# Substitutions in a minibinder against heat shock protein C

The target is heat shock protein C from Cyanophyceae.

Target sequence: MNMVERFNTVKTEVIKWRDFTLNSEIYDLSHLNAHSVEYLDNRDENNLIPYKFIVTYGLHCFTKELQELTKEESQLLMYNAPRESRPFNFERYYLSKQLPEIIKALGQSTTLVCHAGYGNYAIVKVVDSEGVEVDYFVVFRVFKETKKLRLHVTSAYPKDEGIGKIKKVNFFVIAKNLLNNKKLPKP

Starting minibinder: MDIPKVLQEIKGPTIAERRQILGHQAHKYLGARAAFQVFRMPDADLEKLFAFILKATDEEIKEYFK

The predicted pose of the binder on its target:
């Protein structure tokens, strides 16, 4: 059975997101299109390690399930993606504009990430939207496909409560293990 | 364009959907600060805001978010 190959190595996430349309207004999602990112692990001046990841962003970065909706009630905001449909969420959409910059910032040598369960990691970023500070919770996975490293942002959303004291790991420990085909750190 | 009339086009049977639409309209006409006040206020306050907007003038709405 090749179920793992179909889900993890063969299946790709969305490369280019279609615009969302509401009442003839168009909301561009191209900031969530796939892109590459390069990091340099310079924690050891005698052993600089470059990384290149292909980054994709999932539907949950700009959609949110709305409770108590009927079929008719949910159609106004519905965004139809290849494998899943979810209501478009303007709060998540506006916050998601910062995701490419947040992902580029992962490559700072002091970056710590949290374990988020189910093979995911998370980082919390305080985002200042014109004087409104929001804790922005960014959940992602890293994995290796054939000849490339992948980083998939599974979801991103504002969180009303802090993350508390959760075990953290340096992002470059994760990246190095992935590059060398080693087991990823566990909580 | 008349701010109260545009905001009266908020549609949706649930408070959650109306919150998103109102927050978006607030972003468009009043800016990000107003939008995120809407996105994050308690449901009870949002219900009062909906009722207020139906009868408010443009100046009263701007003052509310000031």
């Amino acid at each position: 059975m090749n179920m793992v190959e179909r889900f993890n190595t063969v299946k790709t996430e969305v490369i280019k997101w279609r615009d969302f349309t509401l009442n003839s207004e168009i909301y561009d999602l191209s900031h969530l299109n796939a892109h590459s990112v390069e990091y340099l692990d310079n924690r050891d001046e005698n052993n600089l390690i470059p990384y290149k990841f292909i980054v994709t962003y999932g539907l949950h970065c700009f959609t949110k399930e709305l409770q108590e909706l009927t079929k008719e009630e949910s159609q106004l905001l519905m965004y139809n993606a290849p494998r899943e449909s979810r209501p478009f969420n303007f709060e998540r959409y506006y916050l998601s504009k910062q995701l490419p910059e947040i992902i580029k910032a992962l490559g700072q040598s002091t970056t710590l990430v949290c374990h988020a369960g189910y093979g995911n990691y998370a980082i919390v970023k305080v985002v200042d939207s014109e004087g409104v500070e929001v804790d922005y919770f960014v959940v992602f996975r890293v994995f290796k496909e054939t000849k490339k490293l992948r980083l998939h942002v599974t979801s991103a959303y504002p969180k009303d409560e802090g993350i508390g004291k959760i075990k953290k790991v340096n992002f470059f420990v994760i990246a190095k293990n992935l590059l060398n085909n080693k087991k990823l750190p566990k909580p | 364009m008349d701010i109260p009339k545009v905001l009266q086009e908020i549609k949706g049977p649930t408070i959650a959907e109306r919150r998103q639409i109102l927050g978006h309209q607030a972003h468009k006409y009043l800016g990000a600060r107003a939008a995120f006040q809407v996105f994050r206020m308690p449901d009870a306050d949002l219900e009062k805001l909906f009722a207020f907007i139906l009868k408010a003038t443009d100046e009263e709405i701007k003052e509310y978010f000031k």

Every structure and binding outcome here comes from computation, not from experiment.

## E17Q

Binder E17, in helix 2, rests against target L66 and L77. With E17Q in place, the target is predicted to be engaged better than by the starting design, and the substitution is kept. Q17 lies against target L76 and L77 and hydrogen-bonds to the E73 backbone. A neutral amide probably suits these leucines better than a charge does, and unlike a carboxylate it can donate a hydrogen bond.

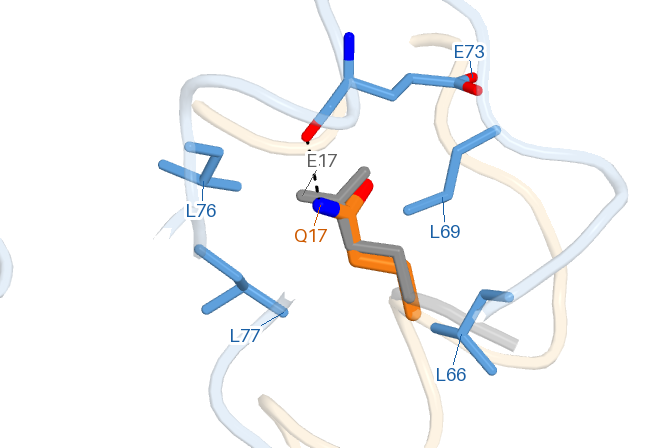
E17Q near target E73, L76 and L77, with the old side chain gray, the new one orange and target residues blue. Throughout, dashed lines are the polar contacts of just the one model drawn; the text goes by what most predictions agree on, which may be fewer bonds.

## L22M and R40K

Binder L22, in helix 2, has no lasting target contact, while R40, in helix 3, forms salt bridges with target E91 and D160. The mutant is predicted to bind less avidly than the best design so far and is dropped. K40 keeps both bridges and M22 finds no partner, so the contacts leave the decline unexplained.

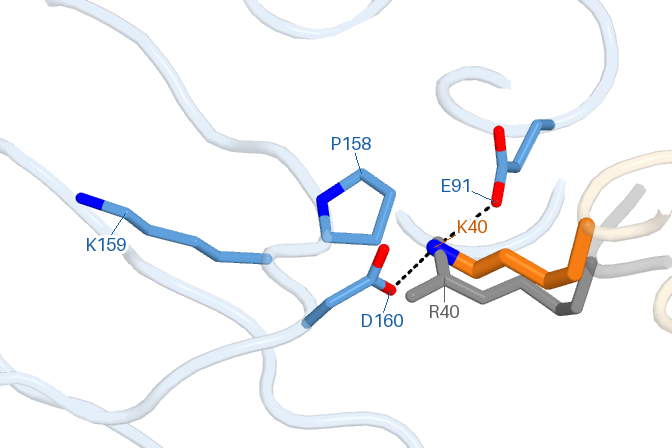
R40K beside target E91 and D160.

## G12R and R33H

Binder G12 sits in a loop with no steady partner, and R33, in helix 3, makes a backbone hydrogen bond to target E130. Built from the best design so far, this mutant is the weaker predicted binder and is set aside. H33 touches and hydrogen-bonds to E130, while R12 stays free. Binder I10 reaches target L76 as binder P13 leaves target E73, so a shifted loop may contribute.

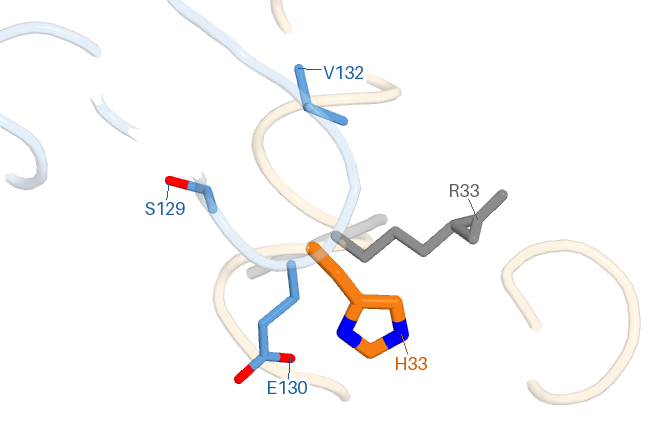
R33H near target S129, E130 and V132.

## P13R and D45S

Binder loop residue P13 touches target E73, whereas D45, in helix 4, has no regular contact. Together the substitutions seem inconsequential for predicted binding, and neither is kept. R13 leans on target L76, S45 remains free, and binder A32 gains a backbone hydrogen bond to target E130. Gains and losses may cancel.

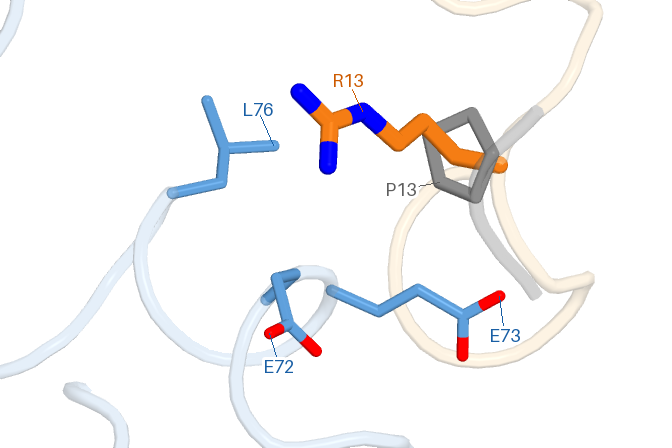
P13R near target E72, E73 and L76.

## A32L and R40T

In binder helix 3, A32 lies against target E130, and R40 pairs with target E91 and D160. With both substitutions in place, predicted engagement is far worse than for the best design so far, which still carries only E17Q. The mutant cannot be placed reliably on the target. Threonine cannot form the salt bridges and leucine may crowd E130, so either could be responsible.

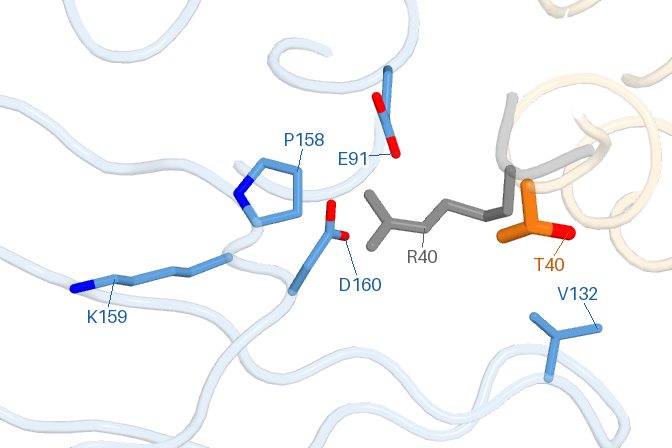
R40T overlaid on the earlier design's pose, near target E91 and D160.

## I10R and Q20H

Binder loop residue I10 has no stable partner. Q20, in helix 2, touches target N89 and hydrogen-bonds to the backbone of F90 and E91. The mutant is expected to bind far less avidly than the best design so far and is discarded. No dependable binding arrangement emerges. Histidine may miss the backbone groups that glutamine reaches, although R10 could also interfere.

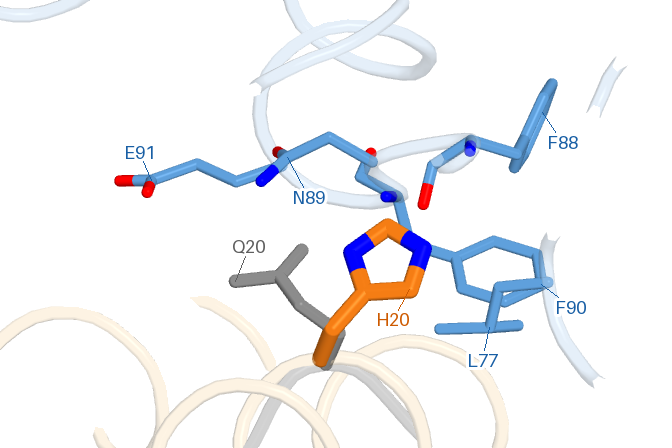
Q20H overlaid on the earlier design's pose, near target N89, F90 and E91.

## Q17Y and R40K

Binder Q17 meets target L76, L77 and the E73 backbone, while binder R40 bridges to target E91 and D160. This mutant is by far the stronger predicted binder and becomes the best design so far.

Y17 lies against target E73, L76 and L77, and K40 preserves both salt bridges. The hydrogen bonds from position 17 to E73 and from binder Q20 to E91 disappear. In exchange, binder T14 and A32 hydrogen-bond to target E73 and E130 respectively, and binder A16 touches target E68. The broad aromatic ring plausibly covers the leucines and settles the neighboring loop, but its effect cannot be separated from that of K40.

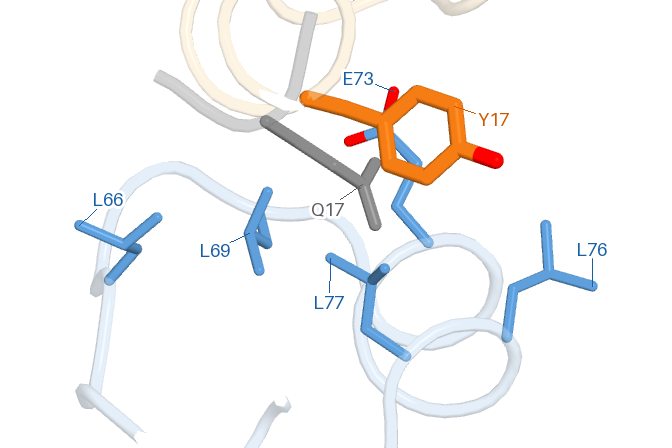
Q17Y beside target E73, L76 and L77.

## I21F and H24Y

In binder helix 2, I21 grazes target L22 and F90. H24 hydrogen-bonds to target E25, Y27 and Y94 and nestles against Y27 and F90. The pair of substitutions appears strongly unfavorable to predicted binding and is rejected. Y24 keeps the aromatic contacts but none of the hydrogen bonds, F21 only brushes target N23, and binder T14 leaves target L69. Loss of histidine's polar network is a likely cause, though F21 may contribute.

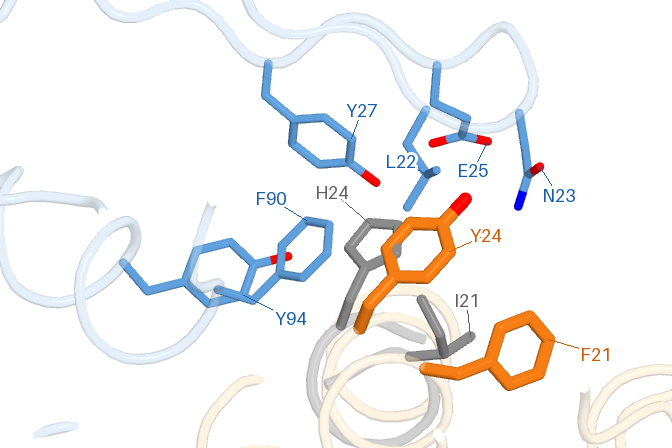
H24Y and I21F near target N23, E25, Y27, F90 and Y94.

## L22M

Binder L22 makes no persistent contact with the target. With L22M alone, the target is predicted to be engaged about as well as by the best design so far, and leucine stays. M22 is equally uninvolved. This hints that R40K caused the earlier decline of L22M with R40K, although position 17 was then glutamine.

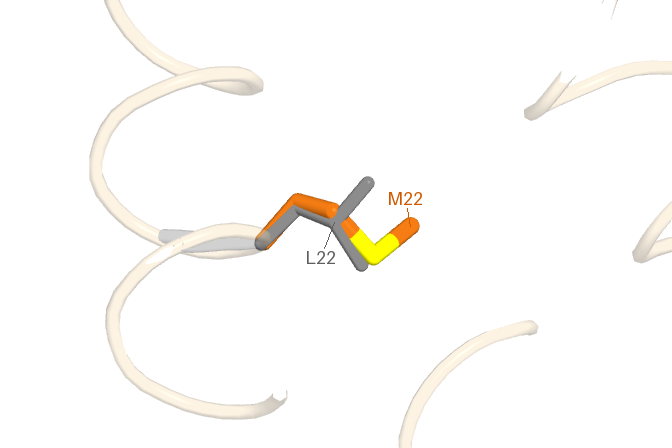
L22M, with no target residue near enough to draw.

## Y17E and F39Q

Binder Y17 covers target E73, L76 and L77, and F39, in helix 3, sits against target F90, E91 and Y94. The mutant is predicted to bind far less avidly than the best design so far and is dropped. Its position on the target is uncertain. Replacing both rings with polar side chains probably strips nonpolar contact from separate patches.

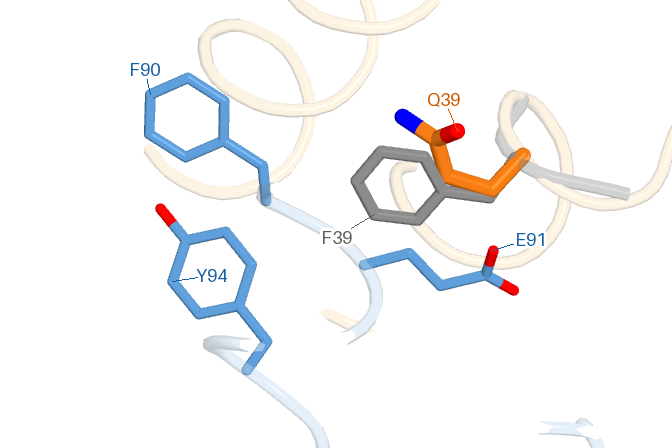
F39Q overlaid on the earlier design's pose, near target F90, E91 and Y94.

## E9A

Binder E9, in helix 1, has no steady target partner. Built from the best design so far, the E9A mutant is the weaker predicted binder and is not kept. A9 is also free, and binder Y17 even gains contact with target L69. The contacts do not account for this result.

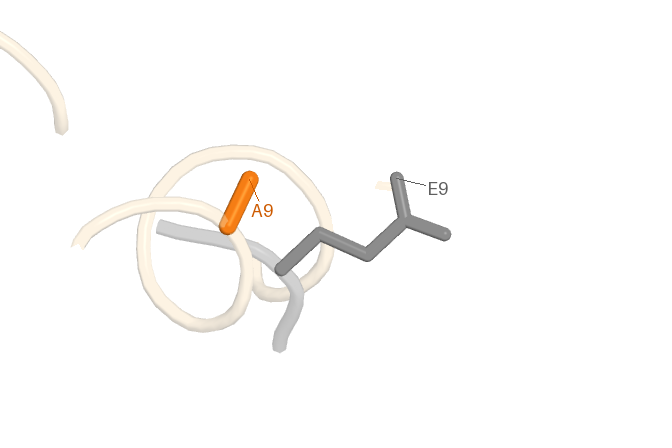
E9A with the old binder overlaid on the new pose and no target residue near enough to draw.

## Y17Q and R33M

Binder Y17 rests on target E73, L76 and L77, and binder R33 now touches target V132. These substitutions seem highly unfavorable to predicted binding, and neither is carried forward. No trustworthy complex results. Glutamine at 17 supports a bound arrangement in earlier designs, so losing the ring may not be the whole explanation. M33, or the pairing of Q17 with K40, may also matter.

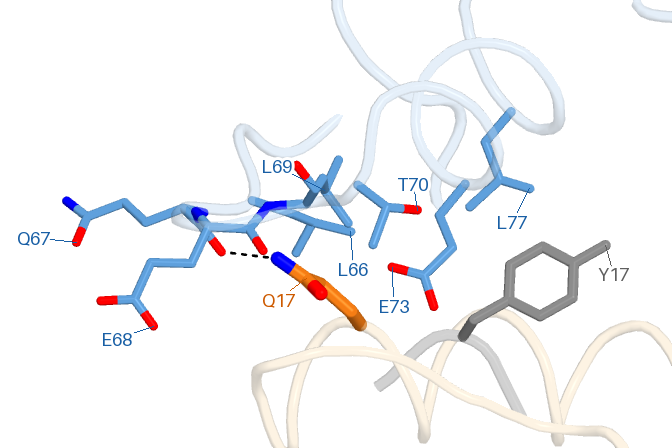
Y17Q near target L66, L69, E73 and L77.

## F39Y and K40N

Binder F39 contacts target F90, E91 and Y94, while binder K40 pairs with target E91 and D160. With both substitutions in place, predicted engagement is worse than for the best design so far, which stands. Y39 loses Y94, and the short, neutral N40 scarcely reaches the acids. Binder T14 gains contact with target E68, but binder D43 also approaches that like charge. Lost salt bridges, reduced packing and repulsion could all contribute.

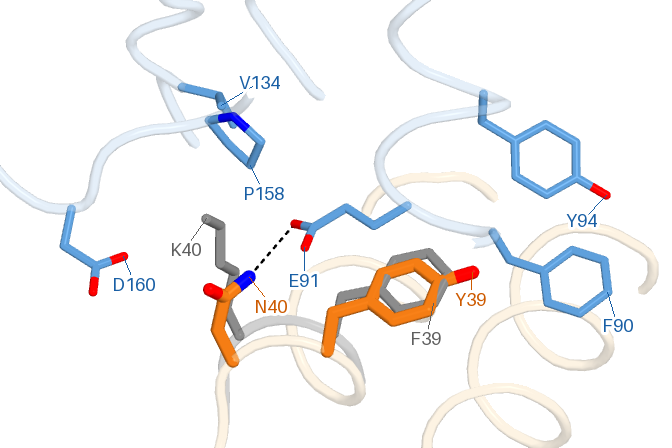
F39Y and K40N near target F90, E91, Y94 and D160.

## Y17R and R33K

Binder Y17 lies across target E73, L76 and L77, and binder R33 meets target V132. The mutant is expected to bind far less avidly than the best design so far and is discarded. It adopts no reliable placement. Flexible, charged arginine may be a poor replacement for a ring beside leucines, though K33 could share the blame.

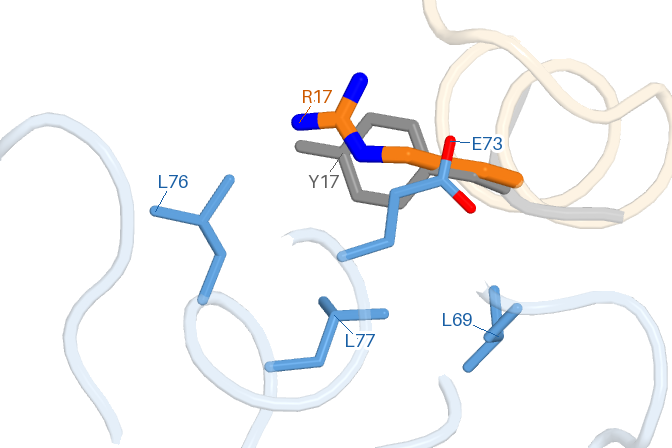
Y17R near target L69, E73, L76 and L77.

## Q20S

Binder Q20 touches target N89 and hydrogen-bonds to the F90 backbone. Compared with the best design so far, the Q20S mutant is much the weaker predicted binder, so glutamine stays. S20 merely skims F90. Serine is polar but apparently too short to make the same bond, and this single substitution isolates the importance of position 20.

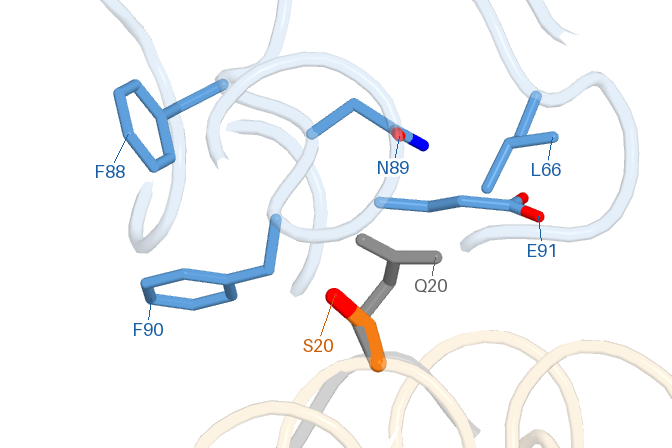
Q20S beside target N89, F90 and E91.

## Q20M and H24M

Binder Q20 hydrogen-bonds to the target F90 backbone, and binder H24 to target E25, Y27 and Y94. The methionines appear unfavorable to predicted binding and are not kept. M20 contacts target L77, N89 and F90, and M24 contacts target L22, Y27 and F90. Binder H27, K28 and A32 gain contacts, while F39 loses target Y94. The added packing apparently fails to repay the missing hydrogen bonds.

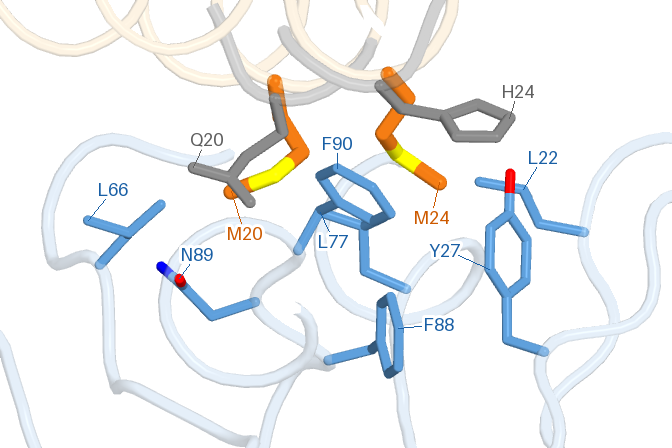
H24M and Q20M among target L22, Y27, L77, N89 and F90.

## The final design

The best design overall is the Q17Y and R40K mutant. It differs from the start by E17Y and R40K and is predicted to bind far better, with a confidently modelled interface.

Final sequence: MDIPKVLQEIKGPTIAYRRQILGHQAHKYLGARAAFQVFKMPDADLEKLFAFILKATDEEIKEYFK

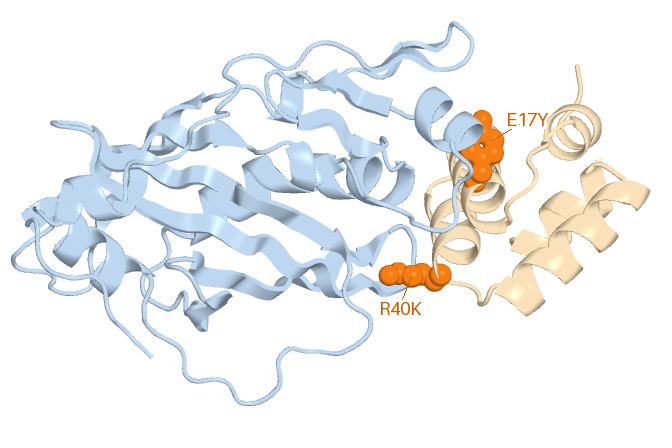
The final complex, with the target pale blue, the binder pale orange and the E17Y and R40K side chains as orange spheres.

## What the target asks of a binder

The predictions favor precisely placed polar groups in binder helix 2: glutamine at 20 to reach the target F90 backbone, and histidine at 24 to link target E25, Y27 and Y94. At binder position 17, beside target L76 and L77, glutamine is favored over glutamate, and the best design carries tyrosine.

In helix 3, they favor phenylalanine at 39 against target F90 and Y94, and a positive charge at 40 facing target E91 and D160, with no evidence that lysine beats arginine. Binder F36 against target L95 and V132, and binder K28 paired with target E25, also belong to the modelled interface but are untested.

The predictions disfavor shortening Q20, and also E9A, although that residue lies outside the contacts. Less directly, since the evidence comes from paired substitutions, they disfavor trading the helix 2 hydrogen bonds for bulk, replacing the rings at 17 and 39 with flexible polar or charged side chains, and neutralizing position 40.